# Mutations in a minibinder against an SbsA Ig-like domain-containing protein

The target is an SbsA Ig-like domain-containing protein from Cystobacterineae.

Target sequence: MRRLLWVGLLGCAGCLEPGDPFLSAADTKPPEVVSTEPGPGGTVSARGTVQILFSERMETRTLRPGIAVFEGRVEVPLTVTAPPELEGEDGVERGDVPSTITVSAEAGSFTPGTAYTLVLRTLLTDSQGNPLAQEVRVPFRTEP

Starting binder sequence: DLKGYKYQVKTLEFAYENNEMYLREIPGLGPRYFKTLKEAKKEKEKIEKQYPDALVFLRRLPPQ

Predicted structure:
């Protein structure tokens, strides 16, 4: 009812609302980027990391294709680290717990004194299968 | 009638189109719903064996 909607609900663009009886009961809320460190326009050591706080747990298999760092138009190879999976005793992942994803240059260092853009793509998906609603771009710099 | 259903198993696959990667449903394998966790876990494991490259999400439906 509310709105949300599975990604496959192309009906939101030109069809009737889907007839899935569980849509109103299911959590279809997209994940949000709560904050990044560094924040927009911020600075980090070239040997440091970029941290992304999401509103919920993220599906780890979408992290590598969904996160990029660019120097201009050149994509920097990255290492992406997620927190360990947290499951309850029943084996169901706790989806509503905020999580931090850590990003560093695969080579061990970004270039000092350099401007970068962190790009968080809509492929990024929470542990419930809901994608990020809009791409997020975060400019940052490394210290000289 | 949705009363008593507490778990969802949802399967998505990576797709690539117009130089962008995204997730989509596998034809014929839409969301499936279960009253017990045991059956939901069994379905998740079954799907993962049949579709090893797919993402299979098992989640508890929110309380109303």
């Amino acid at each position: 009812m509310r709105r949300l909607l599975w990604v496959g609900l192309l009906g939101c663009a030109g069809c009737l609302e889907p007839g899935d009886p569980f849509l109103s009961a299911a959590d279809t809320k997209p994940p949000e980027v709560v904050s990044t460190e560094p924040g927009p326009g911020g600075t980090v050591s070239a040997r440091g990391t970029v941290q992304i706080l999401f509103s919920e747990r993220m599906e780890t298999r979408t992290l590598r294709p969904g996160i990029a760092v660019f120097e201009g138009r050149v994509e920097v190879p990255l290492t992406v680290t997620a927190p360990p999976e947290l499951e309850g005793e029943d084996g169901v992942e706790r989806g509503d717990v905020p999580s931090t994803i850590t990003v560093s240059a695969e080579a061990g260092s970004f270039t000092p004194g350099t401007a970068y853009t962190l790009v968080l793509r809509t492929l990024l998906t929470d542990s419930q299968g809901n994608p990020l609603a809009q791409e997020v771009r975060v400019p940052f710099r490394t210290e000289p | 009638d949705l009363k008593g259903y507490k778990y969802q198993v949802k399967t998505l696959e990576f797709a690539y189109e117009n130089n962008e990667m995204y997730l989509r449903e596998i034809p014929g394998l839409g969301p499936r719903y279960f009253k017990t966790l045991k059956e939901a876990k069994k379905e998740k494991e079954k799907i993962e064996k049949q579709y090893p490259d797919a993402l299979v999400f098992l989640r508890r439906l929110p309380p109303q």

All structures and outcomes here are computed predictions, untested by experiment.

## Lys10 to Ser, Lys41 to Leu

In the starting binder, the first parent, Lys10 on strand 1 hydrogen-bonds to the backbone of target Gly129, and Lys41 on the helix grazes target Gly91. Changing them to serine and leucine is heavily disfavored by the calculation. No reliable binding pose emerges. Serine may be too short to reach the target backbone, although either mutation could be responsible.

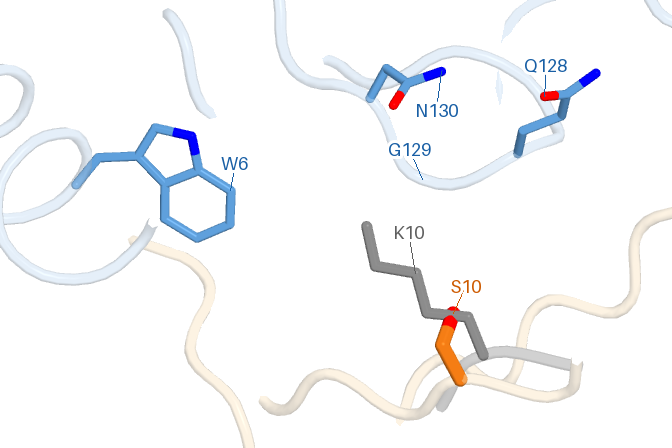
Lys10 to Ser near target Gln128 and Gly129, with the old side chain gray, the new one orange and target residues blue. These views use one predicted model apiece and draw its polar contacts as dashes; only those that persist from model to model count as bonds in the text.

## Arg32 to Gln, Tyr33 to Pro

On strand 3, glutamine replaces Arg32, which has no steady contact, and proline replaces Tyr33, which hydrogen-bonds to target Asp20 and rests against target Phe22. This mutant is expected to be a stronger binder and becomes the parent. Pro33 keeps only the Phe22 contact, the pose shifts, and binder Arg59 gains a hydrogen bond to the backbone of target Gln128. The benefit may come from this repositioning.

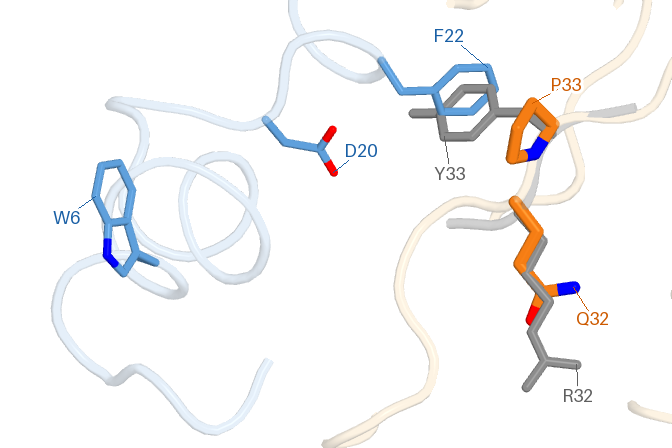
Arg32 to Gln and Tyr33 to Pro, with target Asp20 and Phe22.

## Gln8 to Tyr, Gln64 to Tyr

Tyrosines replace Gln8 on strand 1, which brushes target Phe22 and Ala26, and the terminal Gln64, which has no stable partner. Predicted binding is about the same, and the parent stays. In a shifted pose, Tyr8 lies against target Phe22, while Tyr64 meets target Gly88 and Arg94 and hydrogen-bonds to Asp90. Binder Arg59 trades its bond to the target Gln128 backbone for a salt bridge with Glu93. Gains and losses appear to cancel.

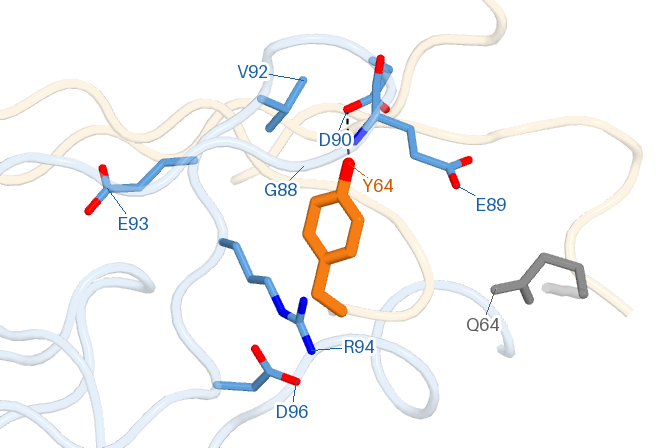
Gln64 to Tyr near target Gly88, Asp90 and Arg94, with the parent laid onto the new pose.

## Pro33 to Arg, Phe57 to Tyr

Binder Pro33 touches target Phe22, and Phe57 on strand 4 nestles among target Glu59, Thr125, Ser127, Gln128 and Gly129. With arginine and tyrosine in their places, a much weaker binder is expected. Arg33 finds no steady partner, and Tyr57 loses Thr125. The added hydroxyl may fit this site poorly, but its effect cannot be separated from the lost Phe22 contact.

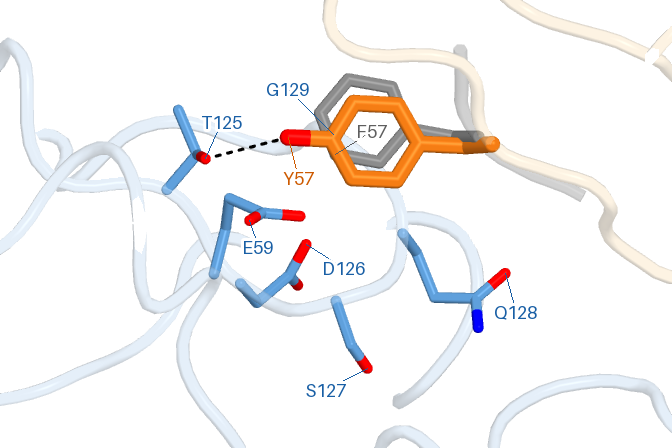
Phe57 to Tyr among target Glu59, Thr125 and Gln128.

## Arg59 to His, Leu61 to Ile

Histidine replaces Arg59 on strand 4, which hydrogen-bonds to the backbone of target Asp27 and Gln128, and isoleucine replaces Leu61, a loop residue against target Phe22. The calculation has no clear preference, so the parent is kept. His59 still touches Gln128 but makes neither bond, and Ile61 has no lasting contact. The lost interactions therefore seem dispensable.

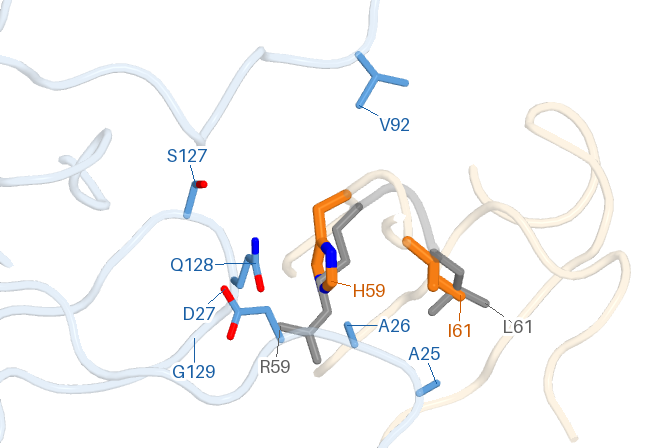
Arg59 to His and Leu61 to Ile, with target Ala26, Asp27 and Gln128.

## Leu12 to Met, Leu37 to Val

Binder Leu12, against target Gly129, becomes methionine, and Leu37, on the helix against target Asp90 and Val92, becomes valine. Expected binding is essentially unchanged, and neither mutation is retained. Met12 preserves the Gly129 contact while the shorter Val37 only skims its neighbors, suggesting that position 37 needs little bulk.

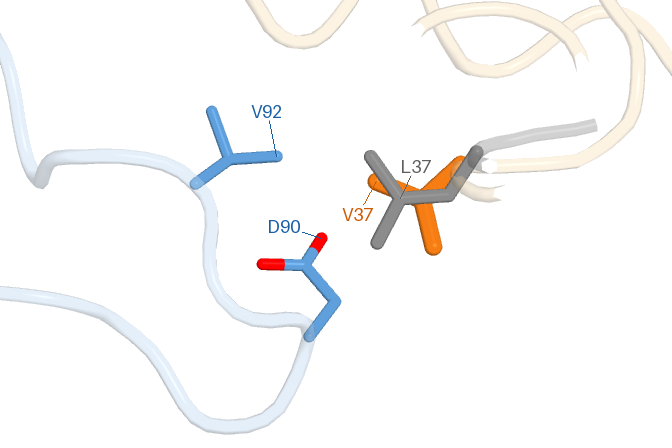
Leu37 to Val beside target Asp90 and Val92.

## Leu23 to Asp, Leu61 to Val

Aspartate replaces Leu23 on strand 2, which contacts target Leu123 and Thr125, and valine replaces Leu61 beside target Phe22. The calculation strongly disfavors this mutant and cannot place it with confidence. Since position 61 has already tolerated isoleucine, the likelier cause is a charged carboxylate facing the hydrophobic target Leu123.

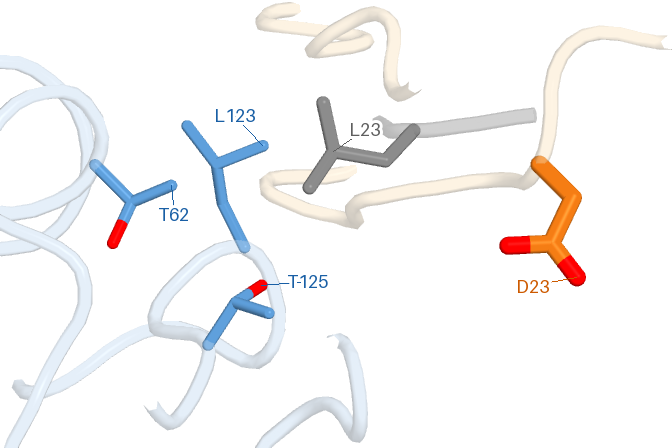
Leu23 to Asp near target Leu123 and Thr125, with the mutant laid onto the parent's pose.

## Leu23 to Tyr, Leu55 to Ile

Here binder Leu23, against target Leu123 and Thr125, becomes tyrosine, and Leu55, on strand 4 against target Glu59 and Arg61, becomes isoleucine. A far weaker binder is expected, with no dependable pose. The aromatic ring may be too large for its site, or isoleucine's branching near the backbone may disturb the fit against Arg61.

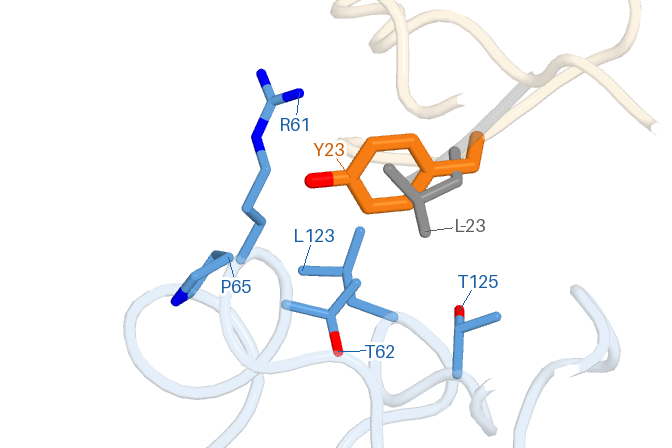
Leu23 to Tyr, with target Thr62, Leu123 and Thr125.

## Gln8 to Leu, Leu23 to Thr

Leucine replaces binder Gln8, which lightly touches target Phe22 and Ala26, and threonine replaces Leu23 at target Leu123 and Thr125. The mutant is predicted to bind about as well as the parent, which stays. The pose shifts, Leu8 remains peripheral, and Thr23 hydrogen-bonds to target Thr125. A small, uncharged side chain seems acceptable here, perhaps because the bond offsets lost packing.

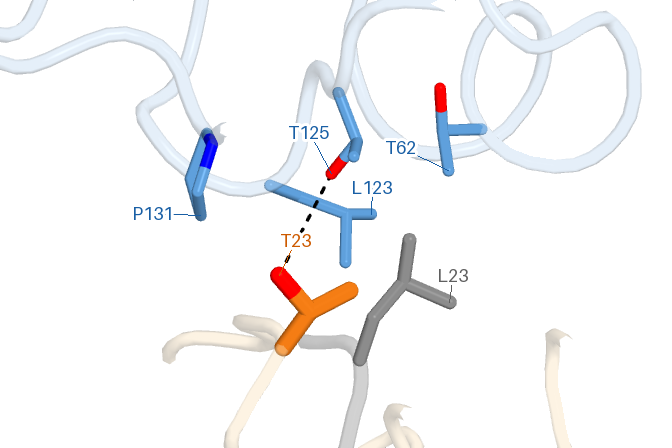
Leu23 to Thr beside target Leu123 and Thr125.

## Pro33 to Lys, Phe57 to Lys

Lysines replace binder Pro33, on target Phe22, and Phe57, among target Glu59, Thr125 and Ser127 through Gly129. The pair is sharply disfavored by the calculation, and its pose is uncertain. Although target Glu59 offers an opposite charge, a flexible lysine probably cannot reproduce the broad contact of a flat ring. Losing the proline may also contribute.

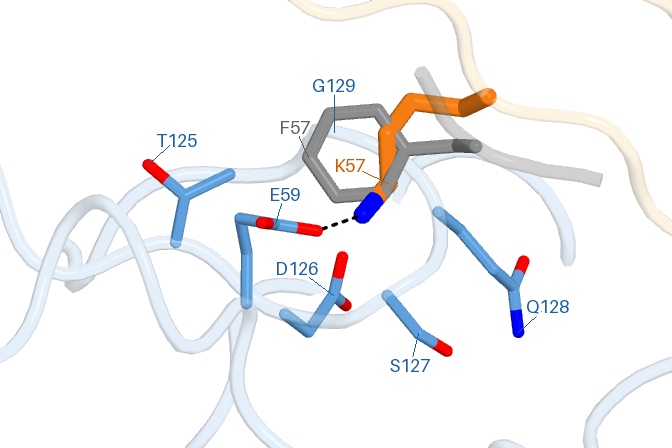
Phe57 to Lys, with target Glu59, Ser127 and Gln128.

## Pro31 to Asn, Phe57 to Ile

Binder Pro31, a loop residue grazing target Leu23, becomes asparagine, and Phe57, between target Glu59 and the loop around Gln128, becomes isoleucine. This mutant is expected to be a weaker binder. Asn31 makes no steady contact, and Ile57 reaches only Gln128, suggesting that hydrophobicity alone cannot replace the ring's shape.

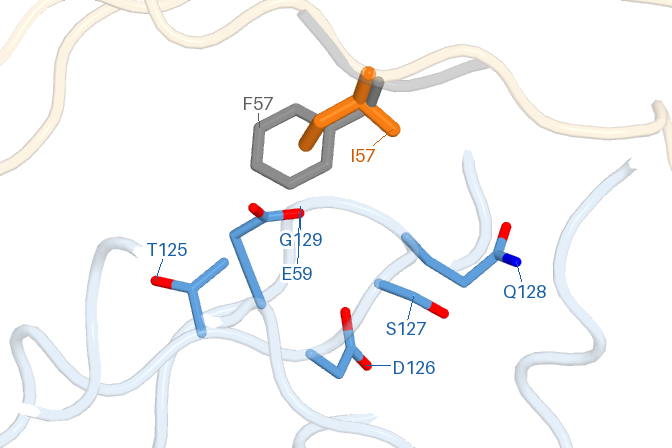
Phe57 to Ile, with target Glu59, Gln128 and Gly129.

## Gln8 to Glu, Arg59 to Phe

Glutamate replaces binder Gln8, at the edge of target Phe22 and Ala26, and phenylalanine replaces Arg59, bonded to the backbone of target Asp27 and Gln128. The calculation favors the mutant, making it the new parent. Glu8 hydrogen-bonds to target Ser24, Phe59 lies against target Ala26 and Gln128, and binder Lys10 gains a bond to the Gln128 backbone. A carboxylate readily accepts hydrogen bonds and a ring offers a broad packing surface, so either mutation could help.

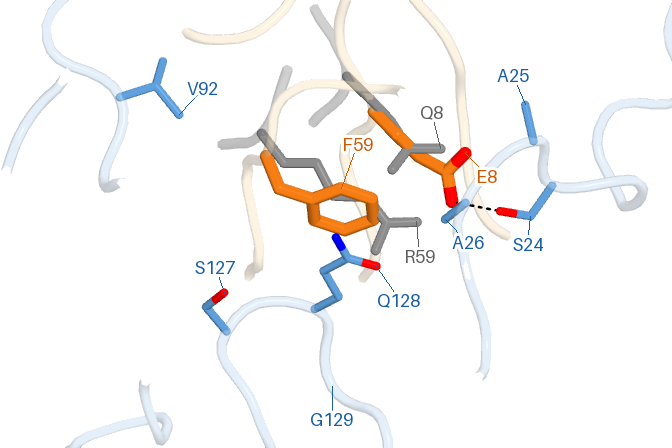
Gln8 to Glu and Arg59 to Phe, with target Ser24, Ala26 and Gln128.

## Leu37 to Met, Arg60 to Ile

Binder Leu37 contacts target Asp90 and Val92, and Arg60 on strand 4 forms a salt bridge with that same aspartate. Substituting methionine and isoleucine is expected to weaken binding greatly. No trustworthy pose is found. Isoleucine cannot pair with a carboxylate, so the missing salt bridge is a plausible cause, though the longer methionine could also crowd this target loop.

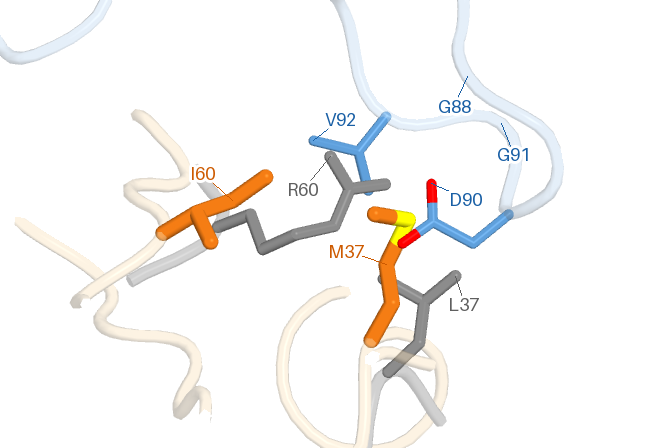
Leu37 to Met and Arg60 to Ile near target Asp90 and Val92, with the mutant laid onto the parent's pose.

## Asp53 to Tyr, Phe59 to Arg

Binder Asp53, a loop residue just reaching target Arg61, becomes tyrosine, and Phe59, against target Ala26 and Gln128, reverts to arginine. The calculation disfavors the combination. Tyr53 has no steady partner, while Arg59 keeps both of the ring's neighbors, so the contacts explain little. Removing a negative charge near target Arg61 may matter, as may losing the ring.

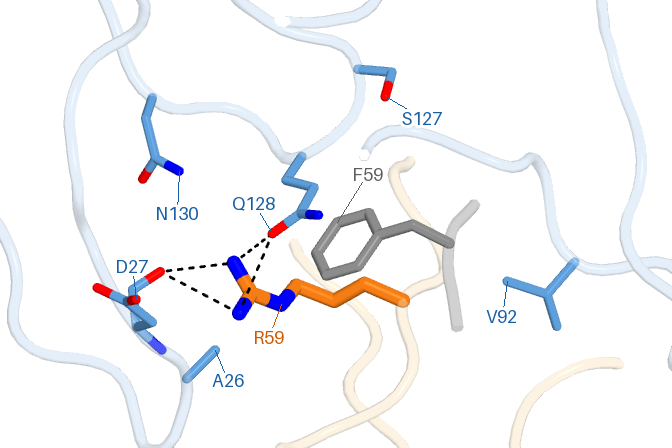
Phe59 to Arg beside target Ala26, Asp27 and Gln128.

## Leu37 to Ala, Lys46 to Arg

On the helix, alanine replaces Leu37, against target Asp90 and Val92, and arginine replaces Lys46, which has no steady contact. A stronger binder is expected, and both mutations pass into the parent. Ala37 hardly reaches the target, and Arg46 stays out of contact. However, binder Lys41 and Arg60 gain hydrogen bonds to the backbone of target Asp90 and Val92, respectively. The small alanine may let this loop settle closer, although the earlier valine mutant shows no such benefit.

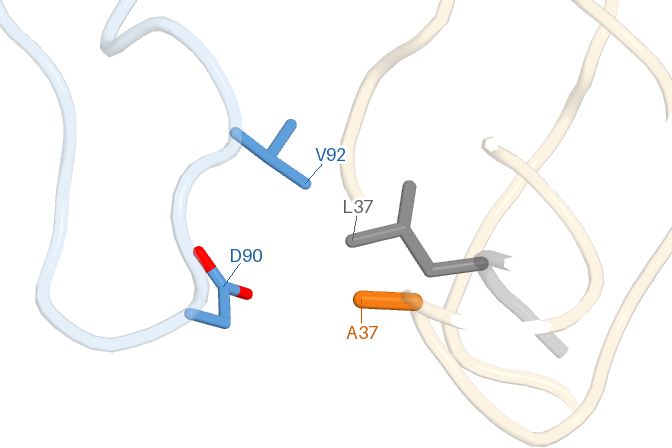
Leu37 to Ala, with target Asp90 and Val92.

## Lys10 to Ser, Arg60 to Tyr

Serine replaces binder Lys10, bonded to the target Gln128 backbone, and tyrosine replaces Arg60, which pairs with target Asp90 and bonds to the Val92 backbone. The mutant is expected to bind more weakly. Ser10 only brushes Gln128, while Tyr60 hydrogen-bonds to both of arginine's partners but carries no charge. The cost probably lies in the lost salt bridge, the lost lysine bond, or both.

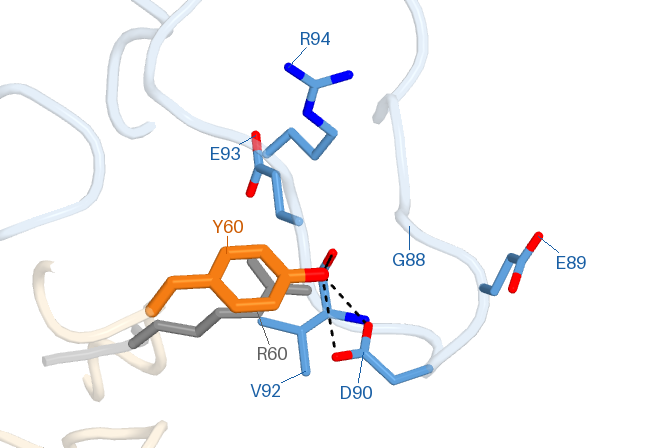
Arg60 to Tyr among target Asp90, Val92 and Arg94.

## Phe14 to Met, Leu58 to Gly

Phe14, on strand 1 against target Pro65 and Leu123, becomes methionine, and Leu58, on strand 4 against target Val92, becomes glycine. This mutant is strongly disfavored by the calculation. The pose shifts, Met14 keeps only Pro65, Gly58 leaves Val92, and binder Tyr7 loses its hydrogen bond to target Asp90. Reduced hydrophobic packing is a likely cause, and glycine may also loosen the strand.

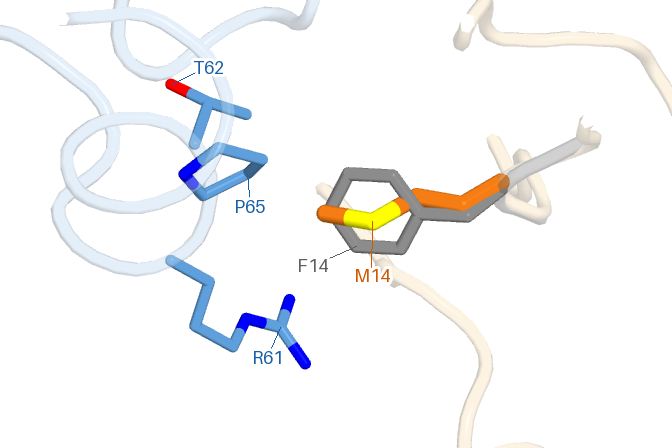
Phe14 to Met near target Thr62 and Pro65, with the parent laid onto the new pose.

## The final design and what the target wants

The best design carries Gln8 to Glu, Arg32 to Gln, Tyr33 to Pro, Leu37 to Ala, Lys46 to Arg and Arg59 to Phe. It is expected to be a much stronger binder than the starting design, and its interface is predicted with confidence.

Final binder sequence: DLKGYKYEVKTLEFAYENNEMYLREIPGLGPQPFKTAKEAKKEKERIEKQYPDALVFLFRLPPQ

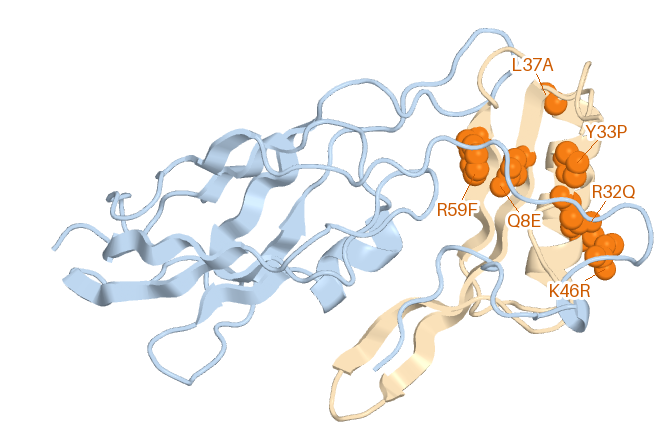
The final complex, with the target pale blue, the binder pale orange and the side chains that differ from the start as orange spheres.

Because the mutations come in pairs, preferences at single positions are inferences. The predictions favor an interface centered on binder strand 4: Phe57 against target Glu59 and Ser127 through Gly129, hydrophobic Leu58 on target Val92, aromatic Phe59 on target Ala26 and Gln128, and positively charged Arg60 paired with target Asp90.

Around that strand, they favor nonpolar cover for target Pro65 and Leu123 from binder Phe14 and Met21, and for target Phe22 from Pro33. Binder Glu8 and Lys10 supply hydrogen bonds to target Ser24 and the Gln128 backbone, while alanine at position 37 appears to leave room for the target's Asp90 loop.

The calculation disfavors mutants that replace Phe57 or Arg60, shorten Lys10 to serine, trim Phe14 and Leu58 together, or put aspartate or tyrosine at binder position 23, where leucine and threonine both serve.